# Mutating a nanobody against a hemerythrin domain

A phenylalanine on one of the target's helices was the landmark of this site, a greasy ring with glutamates and arginines nearby. The target was a hemerythrin domain-containing protein from an Acidobacteriota bacterium, and the binder was a nanobody (VHH). All structures and binding outcomes here were predictions, with no experiments behind them.

Target: MFLQHQELLLRFELGRAASRLNEYEIELKAHMKVEEELLMPVYRRAGRIEGGPPEFFTGEHERMLSLLGKFQIAIGDLKPGQSDLPRRIIRIFDEEAVYKSLCEHHEERERNIFFPALDRVTEEDERRELVARSLGANPSIRGNFDSLTDAGAK

Starting nanobody: DVQLVESGGGLVQPGGSLRLSCAASGDIFDVFYMGWYRQAPGKQRELVATISSSGGIDYADSVKGRFTISRDNAKNTVYLQMNSLRPEDTAVYYCNAAFWTRRDILEDYWGQGTLVTVSS

In silico complex, binder last:
């Protein structure tokens, strides 16, 4: 999904690139809303976990959104026909590499700490209902639960 | 690398007070969170207090009203004022701090600990 706006930038389809990144951000915010509003209260039952205080996850979300805001501004400043357009796009990709690294680290923390803790603090019926509510709020979050549902090997 | 150095531990009588300090030094880019944990002999390490970069504070229930966390941003130093100390507060107190790296990765560090003994 994130790569799609970069592919459009490479084709100099600037308006479509900006639109795709905006769609990505909207979906990301909906994903974060499920995590923060539905999953985080359950996660807090585990108590504070080394390397995984709740503030780490919400702090990473805030940093990701801040970076996306900067990319939207930078893409919005691009104009068709600029002689340095390829170089401007390359500079945006350099900054977006930082965002990709943050996402990777954040997903690692979720996989290694957040979702295993949800498993430990929920009963099987509660866990199934939590997943169903989360998918009802945002169906695109399904992939995040694949390891959780099968990782019930306690 | 970042180093955390605690100070201010010692022996104190029940009802007494101590103030712990933790100074962060090294390659500090963007402070996210600082706090205190403690570990009594034979027990698991437990949270005491945290303070975020935005000033949000969290305390363990066992220390609320007796301990106060504060921070000096200019010195990258966190303090724990411990009042009305009880024998149950006897532990090694560890500083924990999280920083953003220049690559926007959130990393945390631990100090070596400072001993607090509350005894008659």

Numbering runs sequentially along each chain and follows no antibody scheme. Every mutation was made in the binder's parent sequence, meaning the best design up to that point.

## CDR3 and CDR1 around target Phe56

The first candidate was L106F. Leu106 in CDR3 rested against target Phe56, and its backbone hydrogen-bonded to target His105 and Arg109. Relative to the parent sequence, L106F probably bound far worse. It could not be placed reliably on the target, perhaps because the larger ring did not fit where leucine had.

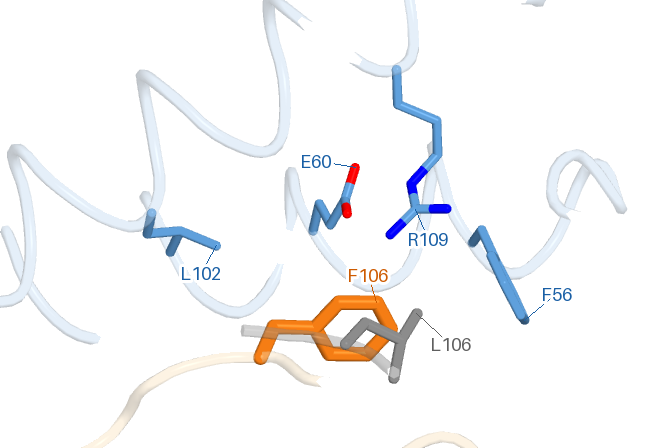
L106F near target Phe56, Glu60, Leu102 and Arg109, with the old side chain gray, the new one orange and target residues blue. Each close-up shows one of several predicted models, with close polar atoms joined by dashes; the text counts only contacts that most of the models share.

F32R+Y33H+D108V changed three neighbors of target Phe56. In CDR1, Phe32 also touched target Glu55 and Gly59, and Tyr33 hydrogen-bonded to target Arg48; Asp108 lay in CDR3. The predicted verdict was worse binding, with no dependable pose. Making both CDR1 rings more polar may have cost hydrophobic contact, but no mutation was isolated.

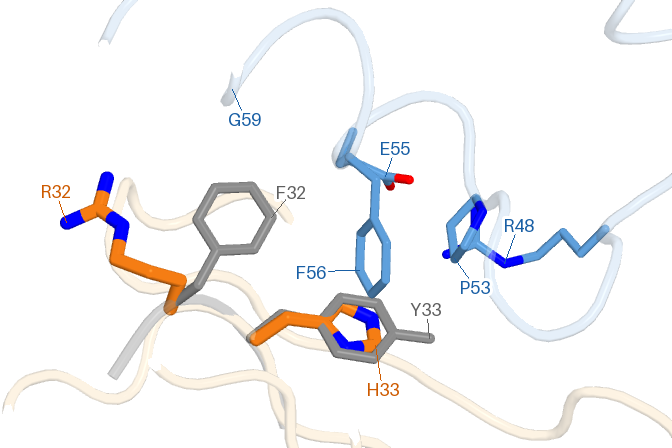
Y33H and F32R laid onto the earlier pose, with target Arg48, Pro53, Glu55, Phe56 and Gly59.

In D30E+A98G, the outgoing Asp30 of CDR1 had a salt bridge to target Arg63, and Ala98 of CDR3 touched target Phe56. This variant was expected to surpass the parent sequence, and it took over that role. Glu30 kept the bridge, while Gly98 only grazed the ring. Binder Tyr37 gained a hydrogen bond to target Arg48, and binder Asp108 reached target Glu50 and the Gly51 backbone, although other CDR3 contacts loosened. A longer acid and a missing methyl group may together have let the binder settle differently.

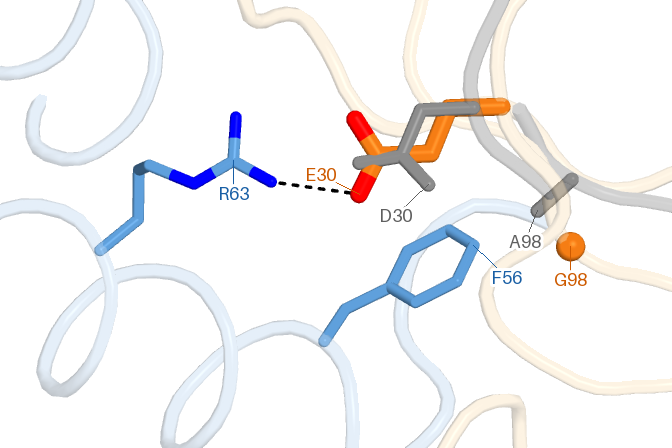
D30E and A98G with target Phe56 and Arg63.

E30K+F32H+G98I replaced the acid paired with target Arg63, the ring over target Glu55, Phe56 and Gly59, and the glycine beside Phe56. Following these mutations, the complex showed greatly impaired predicted binding and no trustworthy arrangement. Lysine facing arginine and isoleucine crowding Phe56 were both plausible causes.

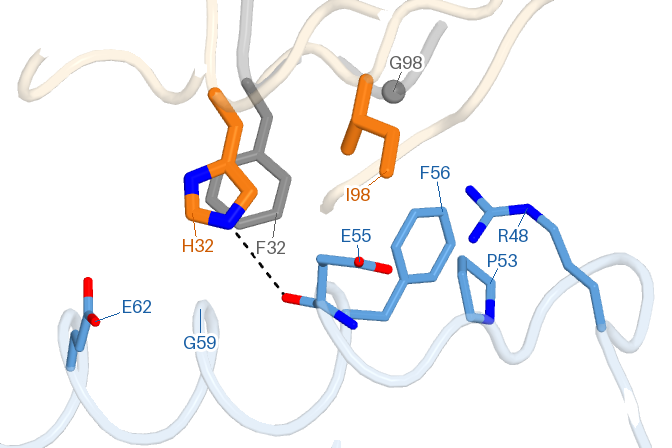
F32H and G98I with target Arg48, Pro53, Glu55, Phe56, Gly59 and Glu62.

## The CDR1 edge and the CDR3 loop

Y33L removed a tyrosine that hydrogen-bonded to target Arg48 and leaned on target Glu55 and Phe56. When it was introduced, modelled binding improved, and the mutation was carried forward. Leu33 gave up the hydrogen bond but touched target Pro53 as well as Glu55 and Phe56. A compact hydrophobe apparently suited this corner better, and binder Tyr37 still supplied a polar partner for the arginine.

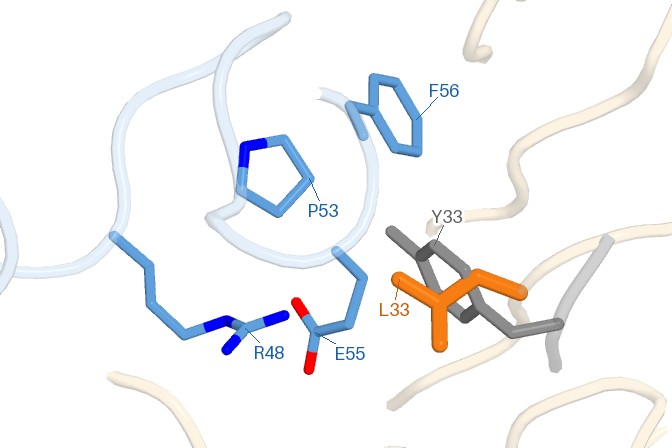
Y33L with target Arg48, Pro53, Glu55 and Phe56.

L33F+L106I altered that leucine and Leu106, which now lay against target Phe56 and Glu60. Compared with the parent sequence, the pair probably bound much worse, and its placement was uncertain. Both replacements were hydrophobic, so shape was the likelier problem, whether from the ring at 33 or the β-branch at 106.

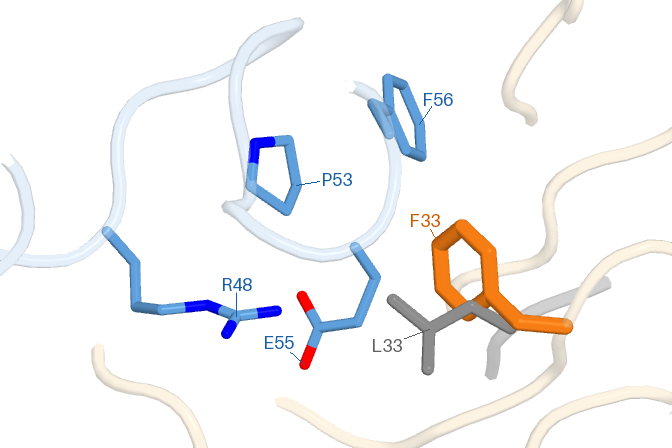
L33F with target Arg48, Pro53, Glu55 and Phe56.

E30D+L33K+W100D shortened the partner of target Arg63, charged the position beside target Pro53 and Phe56, and removed a CDR3 tryptophan spanning target Gly59, Glu60 and Arg63. The prediction came out far worse, without a credible pose. Swapping two hydrophobic contacts for charges probably mattered more than restoring Asp30, which the starting design had tolerated.

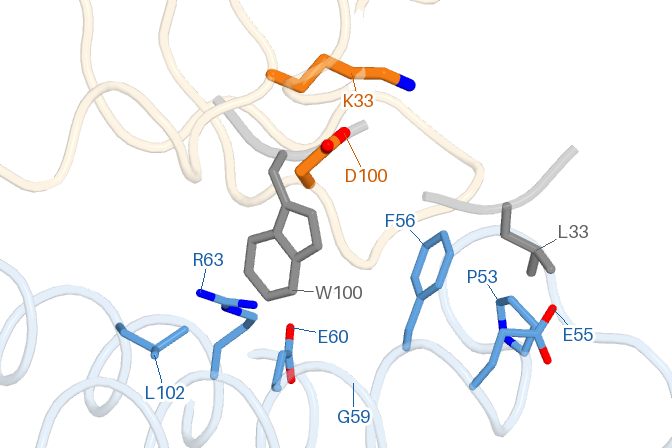
W100D and L33K with target Pro53, Glu55, Phe56, Gly59, Glu60, Arg63 and Leu102.

E30D+L33T+I105P changed the same CDR1 contacts along with Ile105, which touched target Ser101 and His105. Given these mutations, the variant was expected to fall far short of the parent sequence. No convincing complex emerged. Threonine offered less hydrophobic surface, and proline may have bent CDR3 next to the backbone hydrogen bonds of binder Leu106.

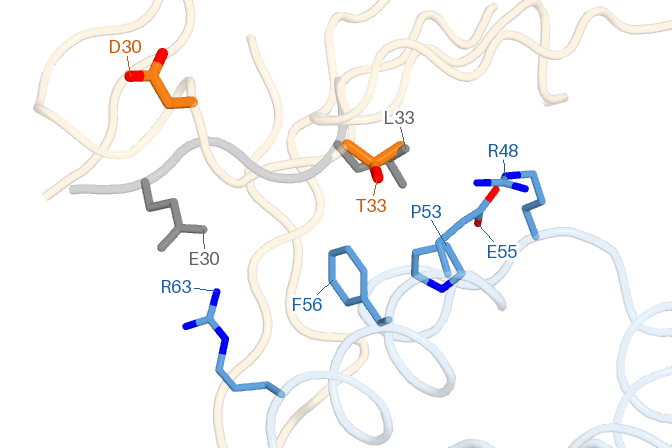
L33T and E30D laid onto the earlier pose, with target Arg48, Pro53, Glu55, Phe56 and Arg63.

L106V changed only the leucine contacting target Phe56, Glu60, His105 and Arg109. Following it, computed binding was severely impaired and the pose was unresolved. Valine is shorter and branches closer to the backbone. With phenylalanine also disfavored on its own, this position seemed to need leucine's particular shape.

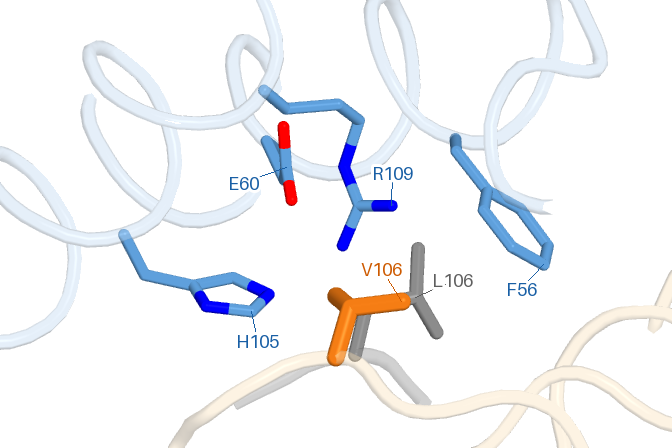
L106V with target Phe56, Glu60, His105 and Arg109.

## CDR2 and the flanks of CDR3

S52L+D104G+D108E came next. Ser52 in CDR2 had no steady contact, Asp104 touched target Val98 and formed a salt bridge with target Arg63, and Asp108 met target Phe56 and the Gly51 backbone. When the three went in, predicted binding improved, giving a new parent sequence.

Leu52 reached target Glu55. Glu108 kept the aspartate's contacts and added a salt bridge to target Arg48, plausibly thanks to its extra methylene. Gly104 lost its bridge and merely brushed target Val98 and Leu102, but may have freed the loop, since the backbone of binder Arg103 now hydrogen-bonded to target Ser101. The credit could not be divided.

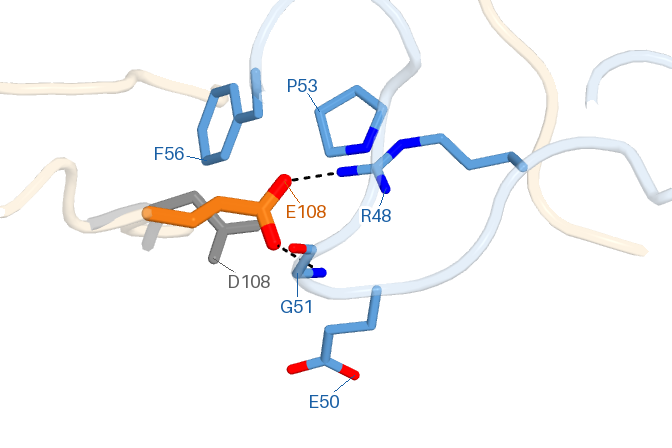
D108E with target Arg48, Glu50, Gly51, Pro53 and Phe56.

In G56S+D58E+T101D, binder Gly56 and Thr101 had no lasting target contacts, while binder Asp58 sat near the like charge of target Glu55. The candidate probably bound about the same as the parent sequence and was not kept. Ser56 and Asp101 found no steady partners, and Glu58 preserved the likely repulsion.

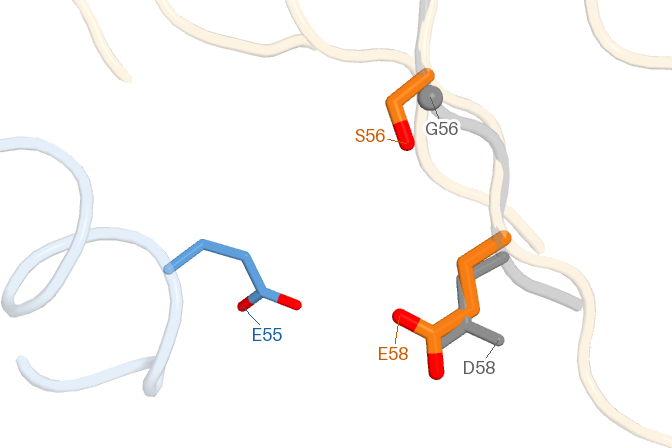
D58E and G56S with target Glu55.

W100N+E107D replaced the tryptophan covering target Gly59, Glu60, Arg63 and Leu102, plus a glutamate that skimmed target Phe56. The computed result was far worse, with no reliable binding geometry. Losing the broad indole was the more obvious suspect, though it was not tested alone.

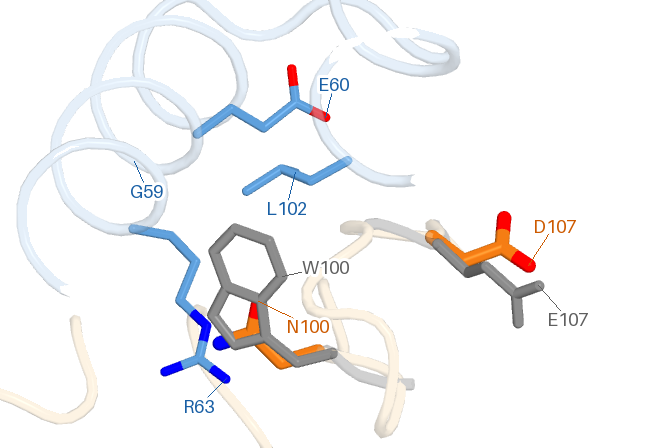
W100N and E107D with target Gly59, Glu60, Arg63 and Leu102.

G104P+L106R changed the glycine near target Val98 and Leu102 and the leucine against target Phe56 and Glu60. This variant was expected to trail the parent sequence by a wide margin, and it could not be positioned with confidence. Proline may have stiffened the loop, while arginine put a long, charged chain where leucine had fitted, near target Arg109.

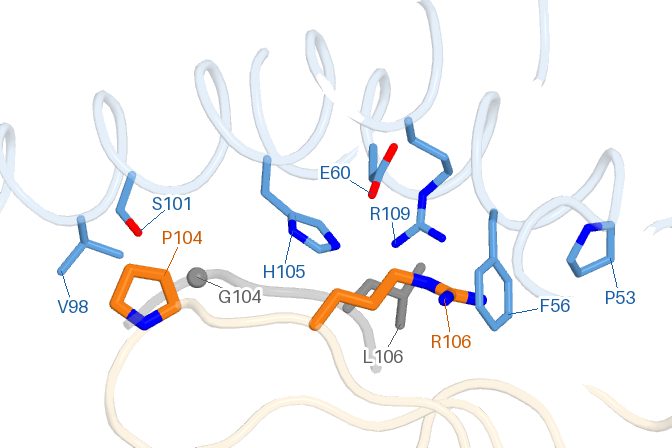
L106R and G104P laid onto the earlier pose, with target Pro53, Phe56, Glu60, Val98, Ser101, His105 and Arg109.

## The helix face from target Glu55 to Arg63

F32L+L52M exchanged the ring touching target Glu55, Phe56 and Gly59 and the leucine beside target Glu55. Following these mutations, modelled binding was essentially unchanged, so the parent sequence stayed. Leu32 retained only Phe56, and Met52 still met Glu55. Both positions seemed to allow some latitude among hydrophobic side chains.

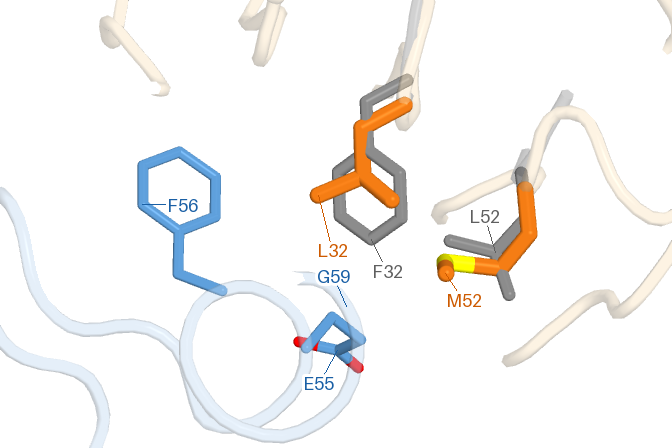
F32L and L52M with target Glu55, Phe56 and Gly59.

F32Y+W100R altered the same ring and the tryptophan lying across target Gly59, Glu60, Arg63 and Leu102. When the pair was introduced, predicted binding was greatly weakened. The pose shifted: Tyr32 no longer touched target Phe56, and Arg100 made only glancing contact with target Gly59 and Arg63. The bridge from binder Glu30 and the backbone bond from binder Arg103 also disappeared. Arginine was probably a poor substitute for a flat ring beside another arginine, though the tyrosine may have contributed.

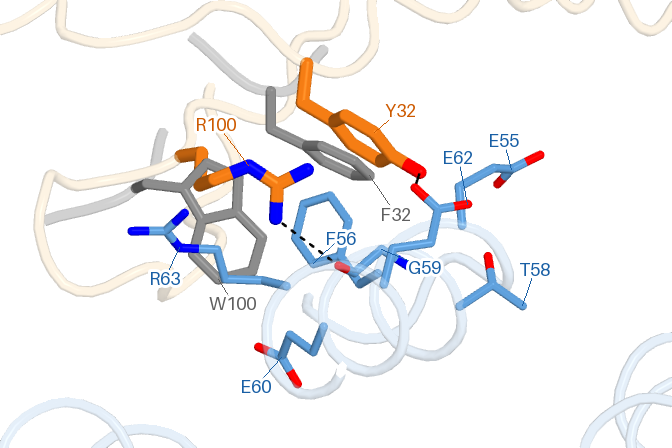
F32Y and W100R with target Glu55, Phe56, Thr58, Gly59, Glu60, Glu62 and Arg63.

G98D put an acid in place of the glycine that just reached target Phe56. Relative to the parent sequence, it probably bound far worse, and no pose was dependable. A charge squeezed against the ring would be costly, consistent with a spot that had accommodated only alanine and glycine.

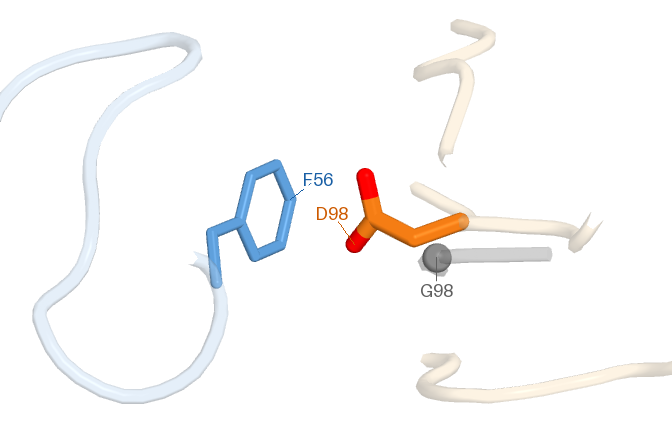
G98D with target Phe56.

## The assembled interface

The best design carried D30E+Y33L+S52L+A98G+D104G+D108E. It had a confidently modelled interface and was predicted to bind far better than the starting nanobody.

Final nanobody: DVQLVESGGGLVQPGGSLRLSCAASGDIFEVFLMGWYRQAPGKQRELVATILSSGGIDYADSVKGRFTISRDNAKNTVYLQMNSLRPEDTAVYYCNAGFWTRRGILEEYWGQGTLVTVSS

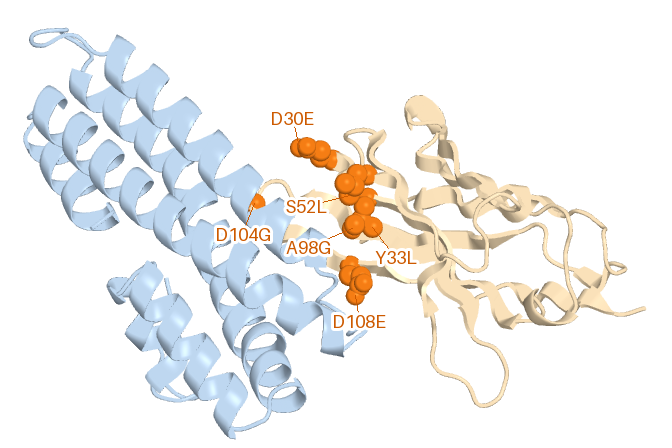
The final complex, with the target pale blue, the binder pale orange and side chains that differ from the start as orange spheres.

The predictions favored a close hydrophobic fit around target Phe56: leucine at binder positions 33 and 106, phenylalanine or perhaps leucine at 32, and a tiny residue at 98. Binder Trp100 covered the helix at target Gly59, where the lack of a side chain leaves room for a broad ring. Acids suited the flanking arginines, with binder Glu30 facing target Arg63 and binder Glu108 facing target Arg48. The preferred design also had a hydrophobe at binder position 52 and glycine at 104, with the CDR3 backbone bonding to target Ser101, His105 and Arg109.

The clearest things to avoid, by these predictions, were reshaping binder Leu106 and putting an acid at binder position 98. Replacing binder Trp100, adding proline to CDR3, or placing positive or more polar side chains at CDR1 positions 30, 32 and 33 also looked unfavorable, but those changes were only seen in combinations.